Edits to a minibinder against an Aquificales organic solvent tolerance-like N-terminal domain-containing protein

Target sequence: MAKSLLMVVLLLTSFLYAQTESNEKNKVPIVIEADSFEYDNKQKIAVYKDNVIVRKGDFTLWSNLMRVYFDENSKIKEIIAEGNVKFEKGLYKGKANKGIYNANKEIIRLIGNAMVKKKSNILEGDEIIYYMKEDKAVVIGKNKKVRTIIVPEEMNKKNKGKGK

Starting binder, 65 residues: SMIIVMVILVLMLLAMALTPPNSPEGKRIRRRFYRFAKRNPDEDSEELKKELEEEYPDEIKEVNQ

Modelled complex:
């Protein structure tokens, strides 16, 4: 493509760009589906009831119920998913009885029969907590021990020559 | 450890999916994810990094500065 033609196109597109706002064509929306929806404006709570499905691109989350709590500025304060919570994106998967995202504390909790998985590597516990500010994850085993399953492909012993 | 890295990646994916894409919270989580994946590279996290680079090119350019 000729450089002078490219310069003309850039001038025209910058003018259109100023009129059409920042282009967000690559951003994927979050879609929430459920059997019913209720919004309590006094309490600022949105409730998605039964067969809840949250989609963002190839990420999917399922639950029986989801509550979204808003603050006084209509920003998300907390999201609580309840009942058979399951989510996946490709080989990344997780589940729990309940999931909580707290926006103010920047914490995620998976509560009750919590499990996270990537391929063959699995971590299970009664609760899994991620502290986003600290990049710290905690796994709690109240009723059962924390269980970790690791299948690293490169952990086979190397007792043969390494190719000297 | 590798398990902790996996757990953090899974939960960051969940956090990104639950936050509005155009919110300050969403942007902050994407920046944390990108930095974390960059510090803990493997073949699967590289795919996720590329996905963010394609979806949010200007944000990722800022992170790399």
């Amino acid at each position: 493509m000729a450089k002078s033609l490219l310069m003309v196109v850039l001038l025209l597109t910058s003018f259109l760009y100023a009129q059409t706002e920042s282009n967000e064509k690559n951003k994927v929306p979050i879609v929430i589906e459920a059997d019913s929806f209720e919004y309590d404006n006094k309490q600022k709570i949105a409730v998605y009831k039964d067969n809840v499905i949250v989609r963002k691109g190839d990420f999917t989350l399922w639950s029986n119920l989801m509550r979204v709590y808003f603050d006084e500025n209509s920003k998300i304060k907390e999201i609580i998913a309840e009942g058979n919570v399951k989510f996946e994106k490709g080989l990344y998967k997780g589940k729990a009885n309940k999931g909580i995202y707290n926006a103010n504390k920047e914490i995620i909790r998976l509560i009750g029969n919590a499990m996270v998985k990537k391929k063959s590597n699995i971590l299970e516990g009664d609760e899994i907590i991620y502290y986003m500010k600290e990049d710290k994850a905690v796994v709690i085993g109240k009723n059962k021990k924390v269980r970790t399953i690791i299948v690293p492909e490169e952990m086979n012993k190397k007792n043969k020559g390494k190719g000297k | 450890s590798m398990i902790i890295v996996m757990v953090i990646l899974v939960l960051m994916l969940l956090a990104m999916a639950l936050t509005p894409p155009n919110s300050p919270e969403g942007k902050r989580i994407r920046r944390r994810f990108y930095r974390f994946a960059k510090r803990n590279p493997d073949e699967d996290s590289e795919e996720l990094k590329k996905e963010l680079e394609e979806e949010y090119p200007d944000e990722i350019k800022e992170v790399n500065q």

The site was a hydrophobic surface on the target's strands, including F59, F87, Y92, L123 and Y130, against which the binder laid helix 1. The following loop reached target I30, I76 and Y101, while helices 2 and 3 formed salt bridges with acidic and basic target residues, respectively. All structures and effects on binding described here came from a prediction model, not from experiments.

The first mutant, A17D, had lower predicted affinity than the starting design. In helix 1, A17 had rested against target F59. Aspartate kept that contact and formed salt bridges with target K56 and K89, but binder E51 lost its own bridge to K89. The new pairs may not have repaid the cost of stripping water from a charge beside an aromatic ring.

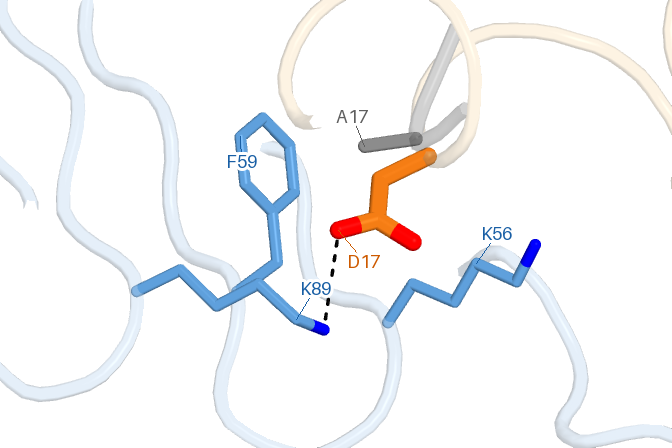
A17D is shown with target K56, F59 and K89, with the old side chain in gray, the new one in orange and target residues in blue. The close-ups each come from a single predicted structure, whose polar contacts are dashed; the text goes by what most predictions agree on, which may be fewer bonds.

With T19V, predicted affinity increased, and the mutant became the running best. This loop position lay against target Y101 before and after the edit, and binder A15 gained a contact with target I108, although some other contacts were lost. Valine has a methyl where threonine has a hydroxyl, which probably suited the ring better at nearly the same size.

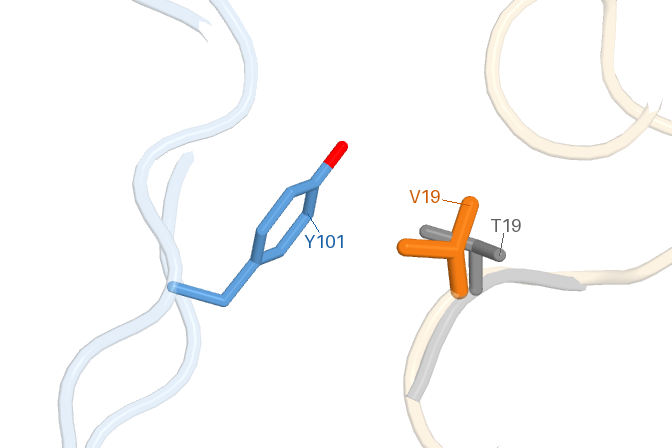
T19V is shown beside target Y101.

L13F was predicted to diminish binding sharply. The helix 1 leucine had touched target K89 and Y92, whereas phenylalanine met F59 and K89. Binder L48 also lost contact with Y92, suggesting that the bulkier ring disturbed the packing around this target tyrosine.

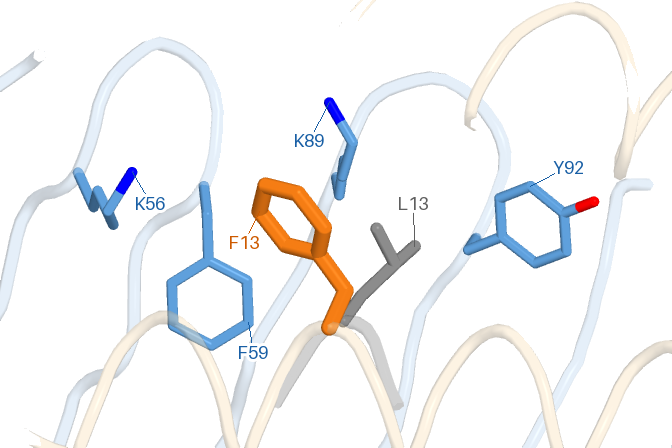
L13F is shown among target K56, F59, K89 and Y92.

I60A left computed binding about level and was not kept. Neither side chain at this helix 4 position made a lasting contact with the target, consistent with the lack of effect.

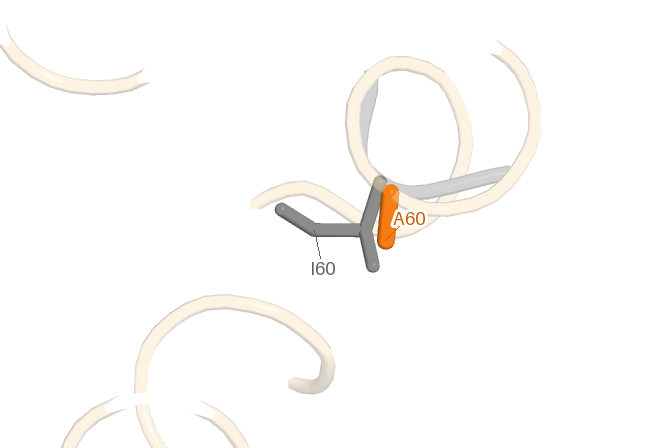
I60A is shown with no target residue near enough to draw.

Predicted affinity decreased with E55N. From helix 3, the glutamate had lain against target K27 and V28, hydrogen-bonded to the V28 backbone and formed a salt bridge with K56. Asparagine only grazed K27 and V28, presumably lacking both the reach and the charge for those interactions.

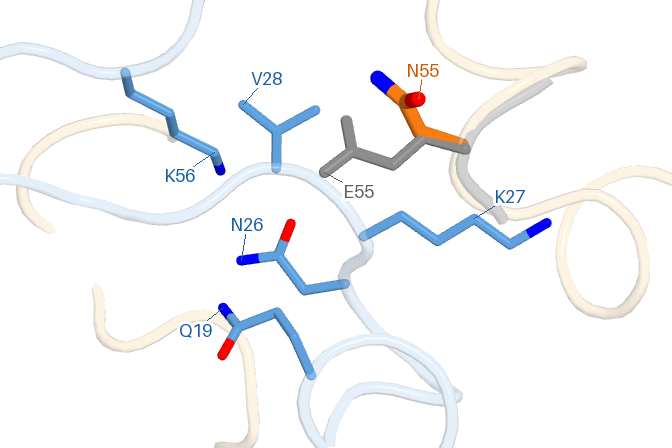
E55N is shown near target N26, K27, V28 and K56.

For L13A, computed binding went down. Alanine made only marginal contact with target F59 and K89, and both position 13 and binder L48 lost their hold on target Y92. Together with the phenylalanine result, this suggested that leucine's intermediate size fitted the space.

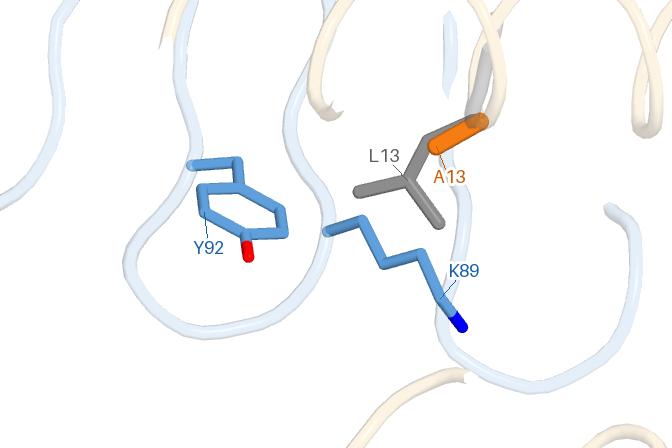
L13A is shown with target K89 and Y92.

The V19R mutant had far lower predicted affinity than the running best. It could not be placed reliably on the target, so its contacts were unknown. A long, charged side chain was probably a poor substitute for the compact valine against target Y101.

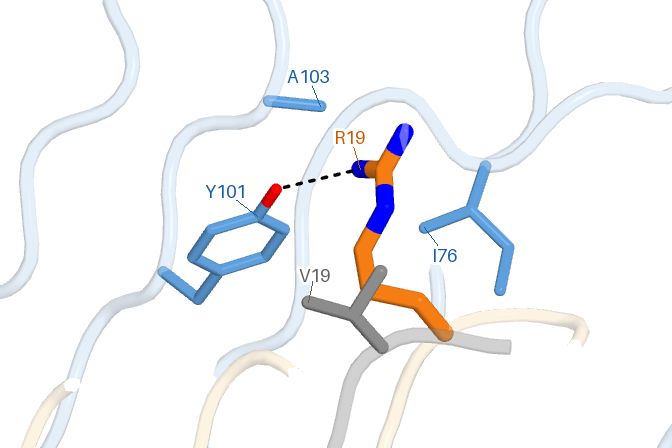
V19R is shown near target I76, Y101 and A103.

L48I, in helix 3, was predicted to diminish binding. Both isomers sat against target K89 and Y92, so the contacts did not explain the decrease. Branching closer to the backbone may have made isoleucine a poorer fit in the helix.

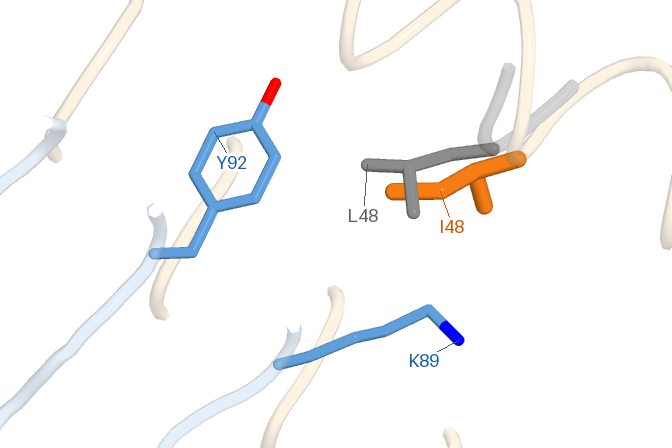
L48I is shown beside target K89 and Y92.

M12Y was predicted to boost binding and was carried forward, making T19V+M12Y the running best. The helix 1 methionine had touched target Y130. Tyrosine kept that contact, added a hydrogen bond to Y130 and reached target M132, while binder I29 moved from M132 to target Y101. A ring that could both pack and offer a hydroxyl plausibly suited this partly polar patch.

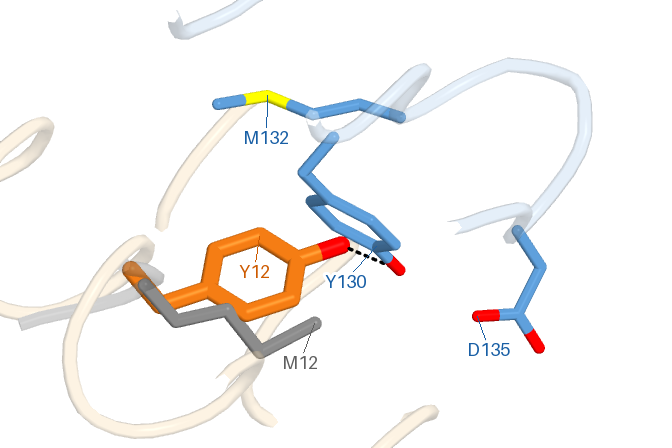
M12Y is shown with target Y130, M132 and D135.

With V19I, computed binding went down steeply. Isoleucine still lay against target Y101, and no change in contacts accounted for the loss. Since threonine, arginine and isoleucine all fared worse than valine, the position appeared to favor a nonpolar side chain within a tight size limit.

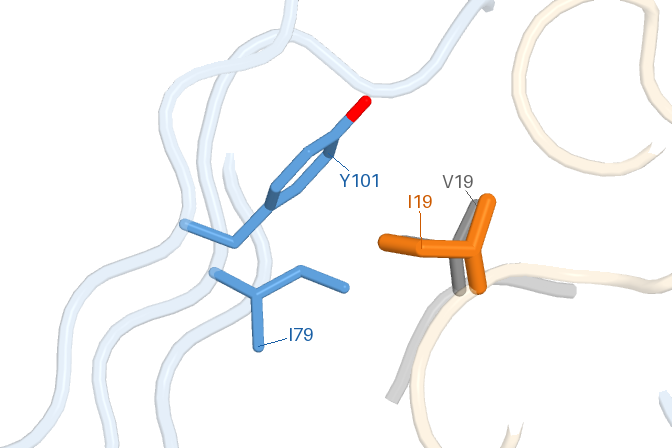
V19I is shown beside target I79 and Y101.

Y12E lowered predicted affinity. The hydrogen bond to target Y130 and the packing against Y130 and M132 disappeared, and the new carboxylate sat close to target D135. Lost packing and repulsion between negative charges probably both contributed.

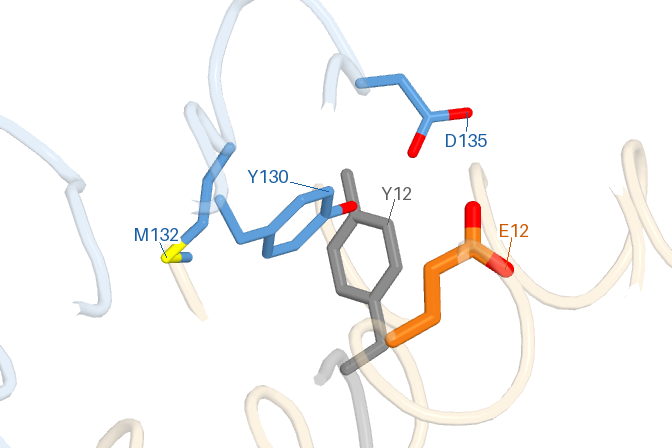
Y12E is shown with target Y130, M132 and D135.

E55R caused a large decrease in predicted affinity. Arginine merely brushed target N26 and V28, giving up the backbone hydrogen bond and the salt bridge to target K56. Asparagine had removed the negative charge, whereas arginine reversed it near a lysine, which may explain the heavier penalty.

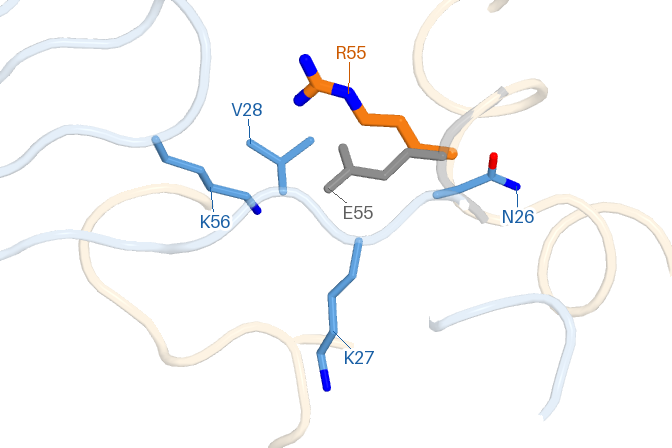
E55R is shown near target N26, K27, V28 and K56.

After R39Q, predicted affinity was essentially unchanged, and arginine was retained. The helix 2 salt bridge to target D135 was lost, and glutamine found no stable partner. That bridge apparently contributed little, as is common for ion pairs exposed to water.

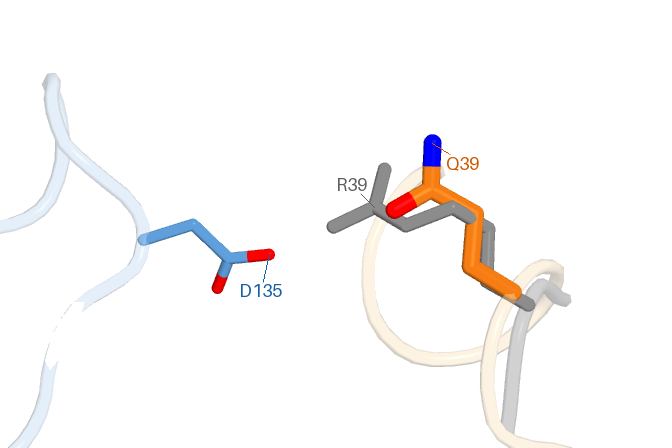
R39Q is shown with target D135.

Computed binding went up with I29L, and the running best became T19V+M12Y+I29L. In helix 2, isoleucine had been touching target Y101, whereas leucine spanned both Y101 and M132. Binder I4, M6 and A15 also gained contacts with target A137, Y92 and Y101, respectively, although binder L13 lost Y92. Leucine's shape may have let the two helices settle more closely onto the target.

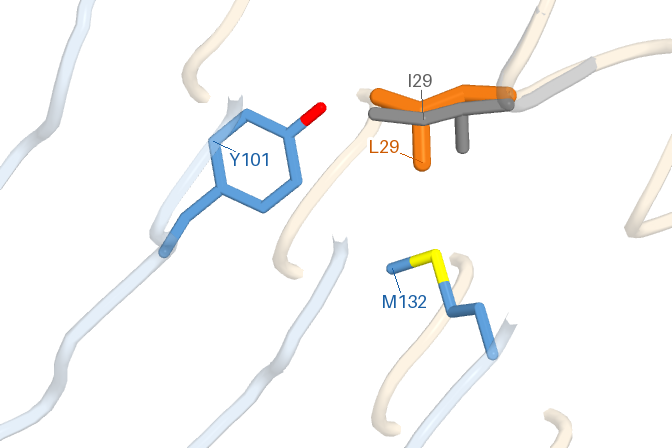
I29L is shown beside target Y101 and M132.

Predicted affinity was much lower for A17E. Alanine had fitted against target K56 and F59. Glutamate kept F59 and, like aspartate, formed salt bridges with target K56 and K89, but the binder shifted, and its I3 and I4 lost contacts with target N121, I122 and A137. Accommodating the longer acid seemed to cost packing at the far end of helix 1.

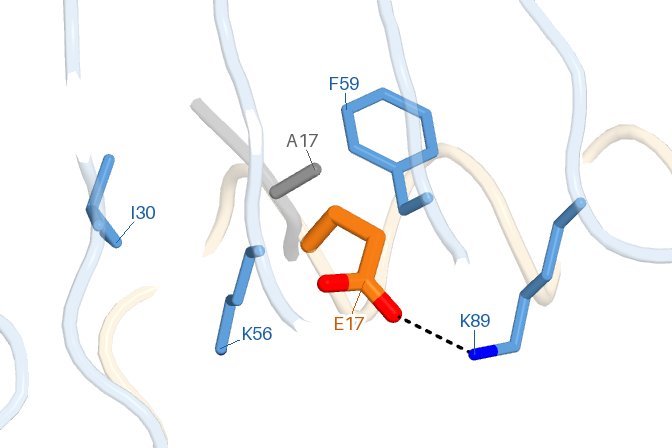
A17E is shown among target I30, K56, F59 and K89.

L48R was predicted to diminish binding greatly. Leucine had rested against target K89 and Y92, but the mutant gave no dependable binding arrangement. Arginine would plausibly disrupt that packing and bring a positive charge close to K89.

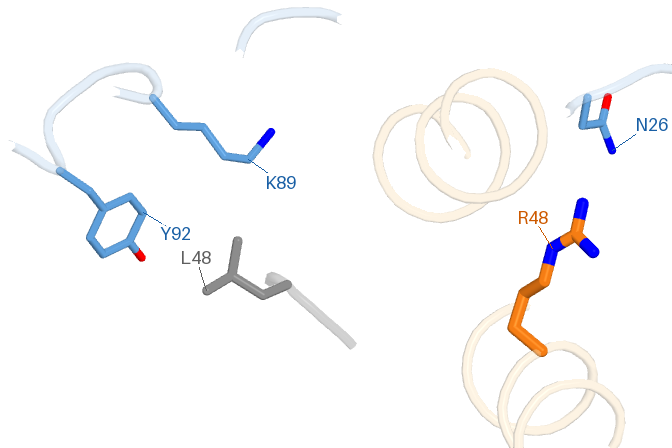
L48R is shown laid onto the earlier design's pose, with target N26, K89 and Y92.

P21Q made little difference to computed binding and was not adopted. The loop proline's contact with target I30 gave way to a hydrogen bond from glutamine to the backbone of target V28, and binder L18 lost contact with target V54. The gain and losses may have roughly cancelled.

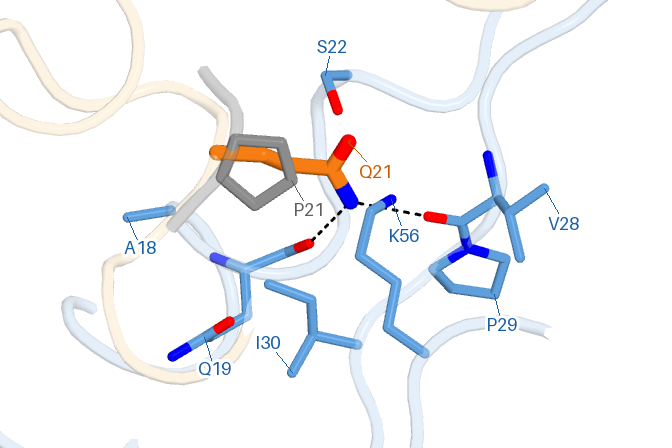
P21Q is shown with nearby target residues, including V28, P29, I30 and K56.

The best design overall was T19V+M12Y+I29L, which had a confidently modelled interface and much higher predicted affinity than the starting binder.

Final sequence: SMIIVMVILVLYLLAMALVPPNSPEGKRLRRRFYRFAKRNPDEDSEELKKELEEEYPDEIKEVNQ

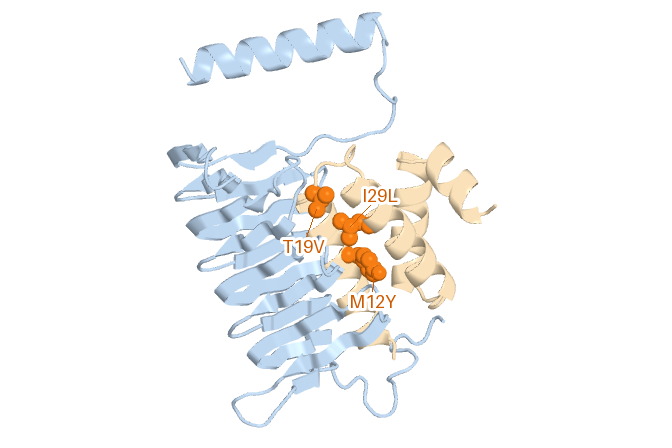
The final complex is shown with the target in pale blue, the binder in pale orange and the side chains that differ from the start as orange spheres.

Overall, the predictions favored a hydrophobic helix lying along the target's strands, with binder I3, M6, V7, I8, V10, L11 and L14 covering target residues such as F59, F87, Y92, V116, L123 and Y130, although those binder positions were not edited. Among the edited positions, close fit appeared to matter more than bulk. The preferred residues were valine at 19 against target Y101, leucine at 29 across Y101 and M132, tyrosine at 12 against Y130 and M132, leucines at 13 and 48 around K89, and a small alanine at 17 beside F59. Glutamate at 55, paired with target K56 and the V28 backbone, was worth keeping, whereas binder positions 21, 39 and 60 tolerated the substitutions tried.

The predictions disfavored acids at binder position 17 even when they formed salt bridges, an acid at 12 near target D135, and arginine at 19, 48 or 55. They also penalized enlarging or shrinking binder L13, and even conservative changes to isoleucine at 19 and 48.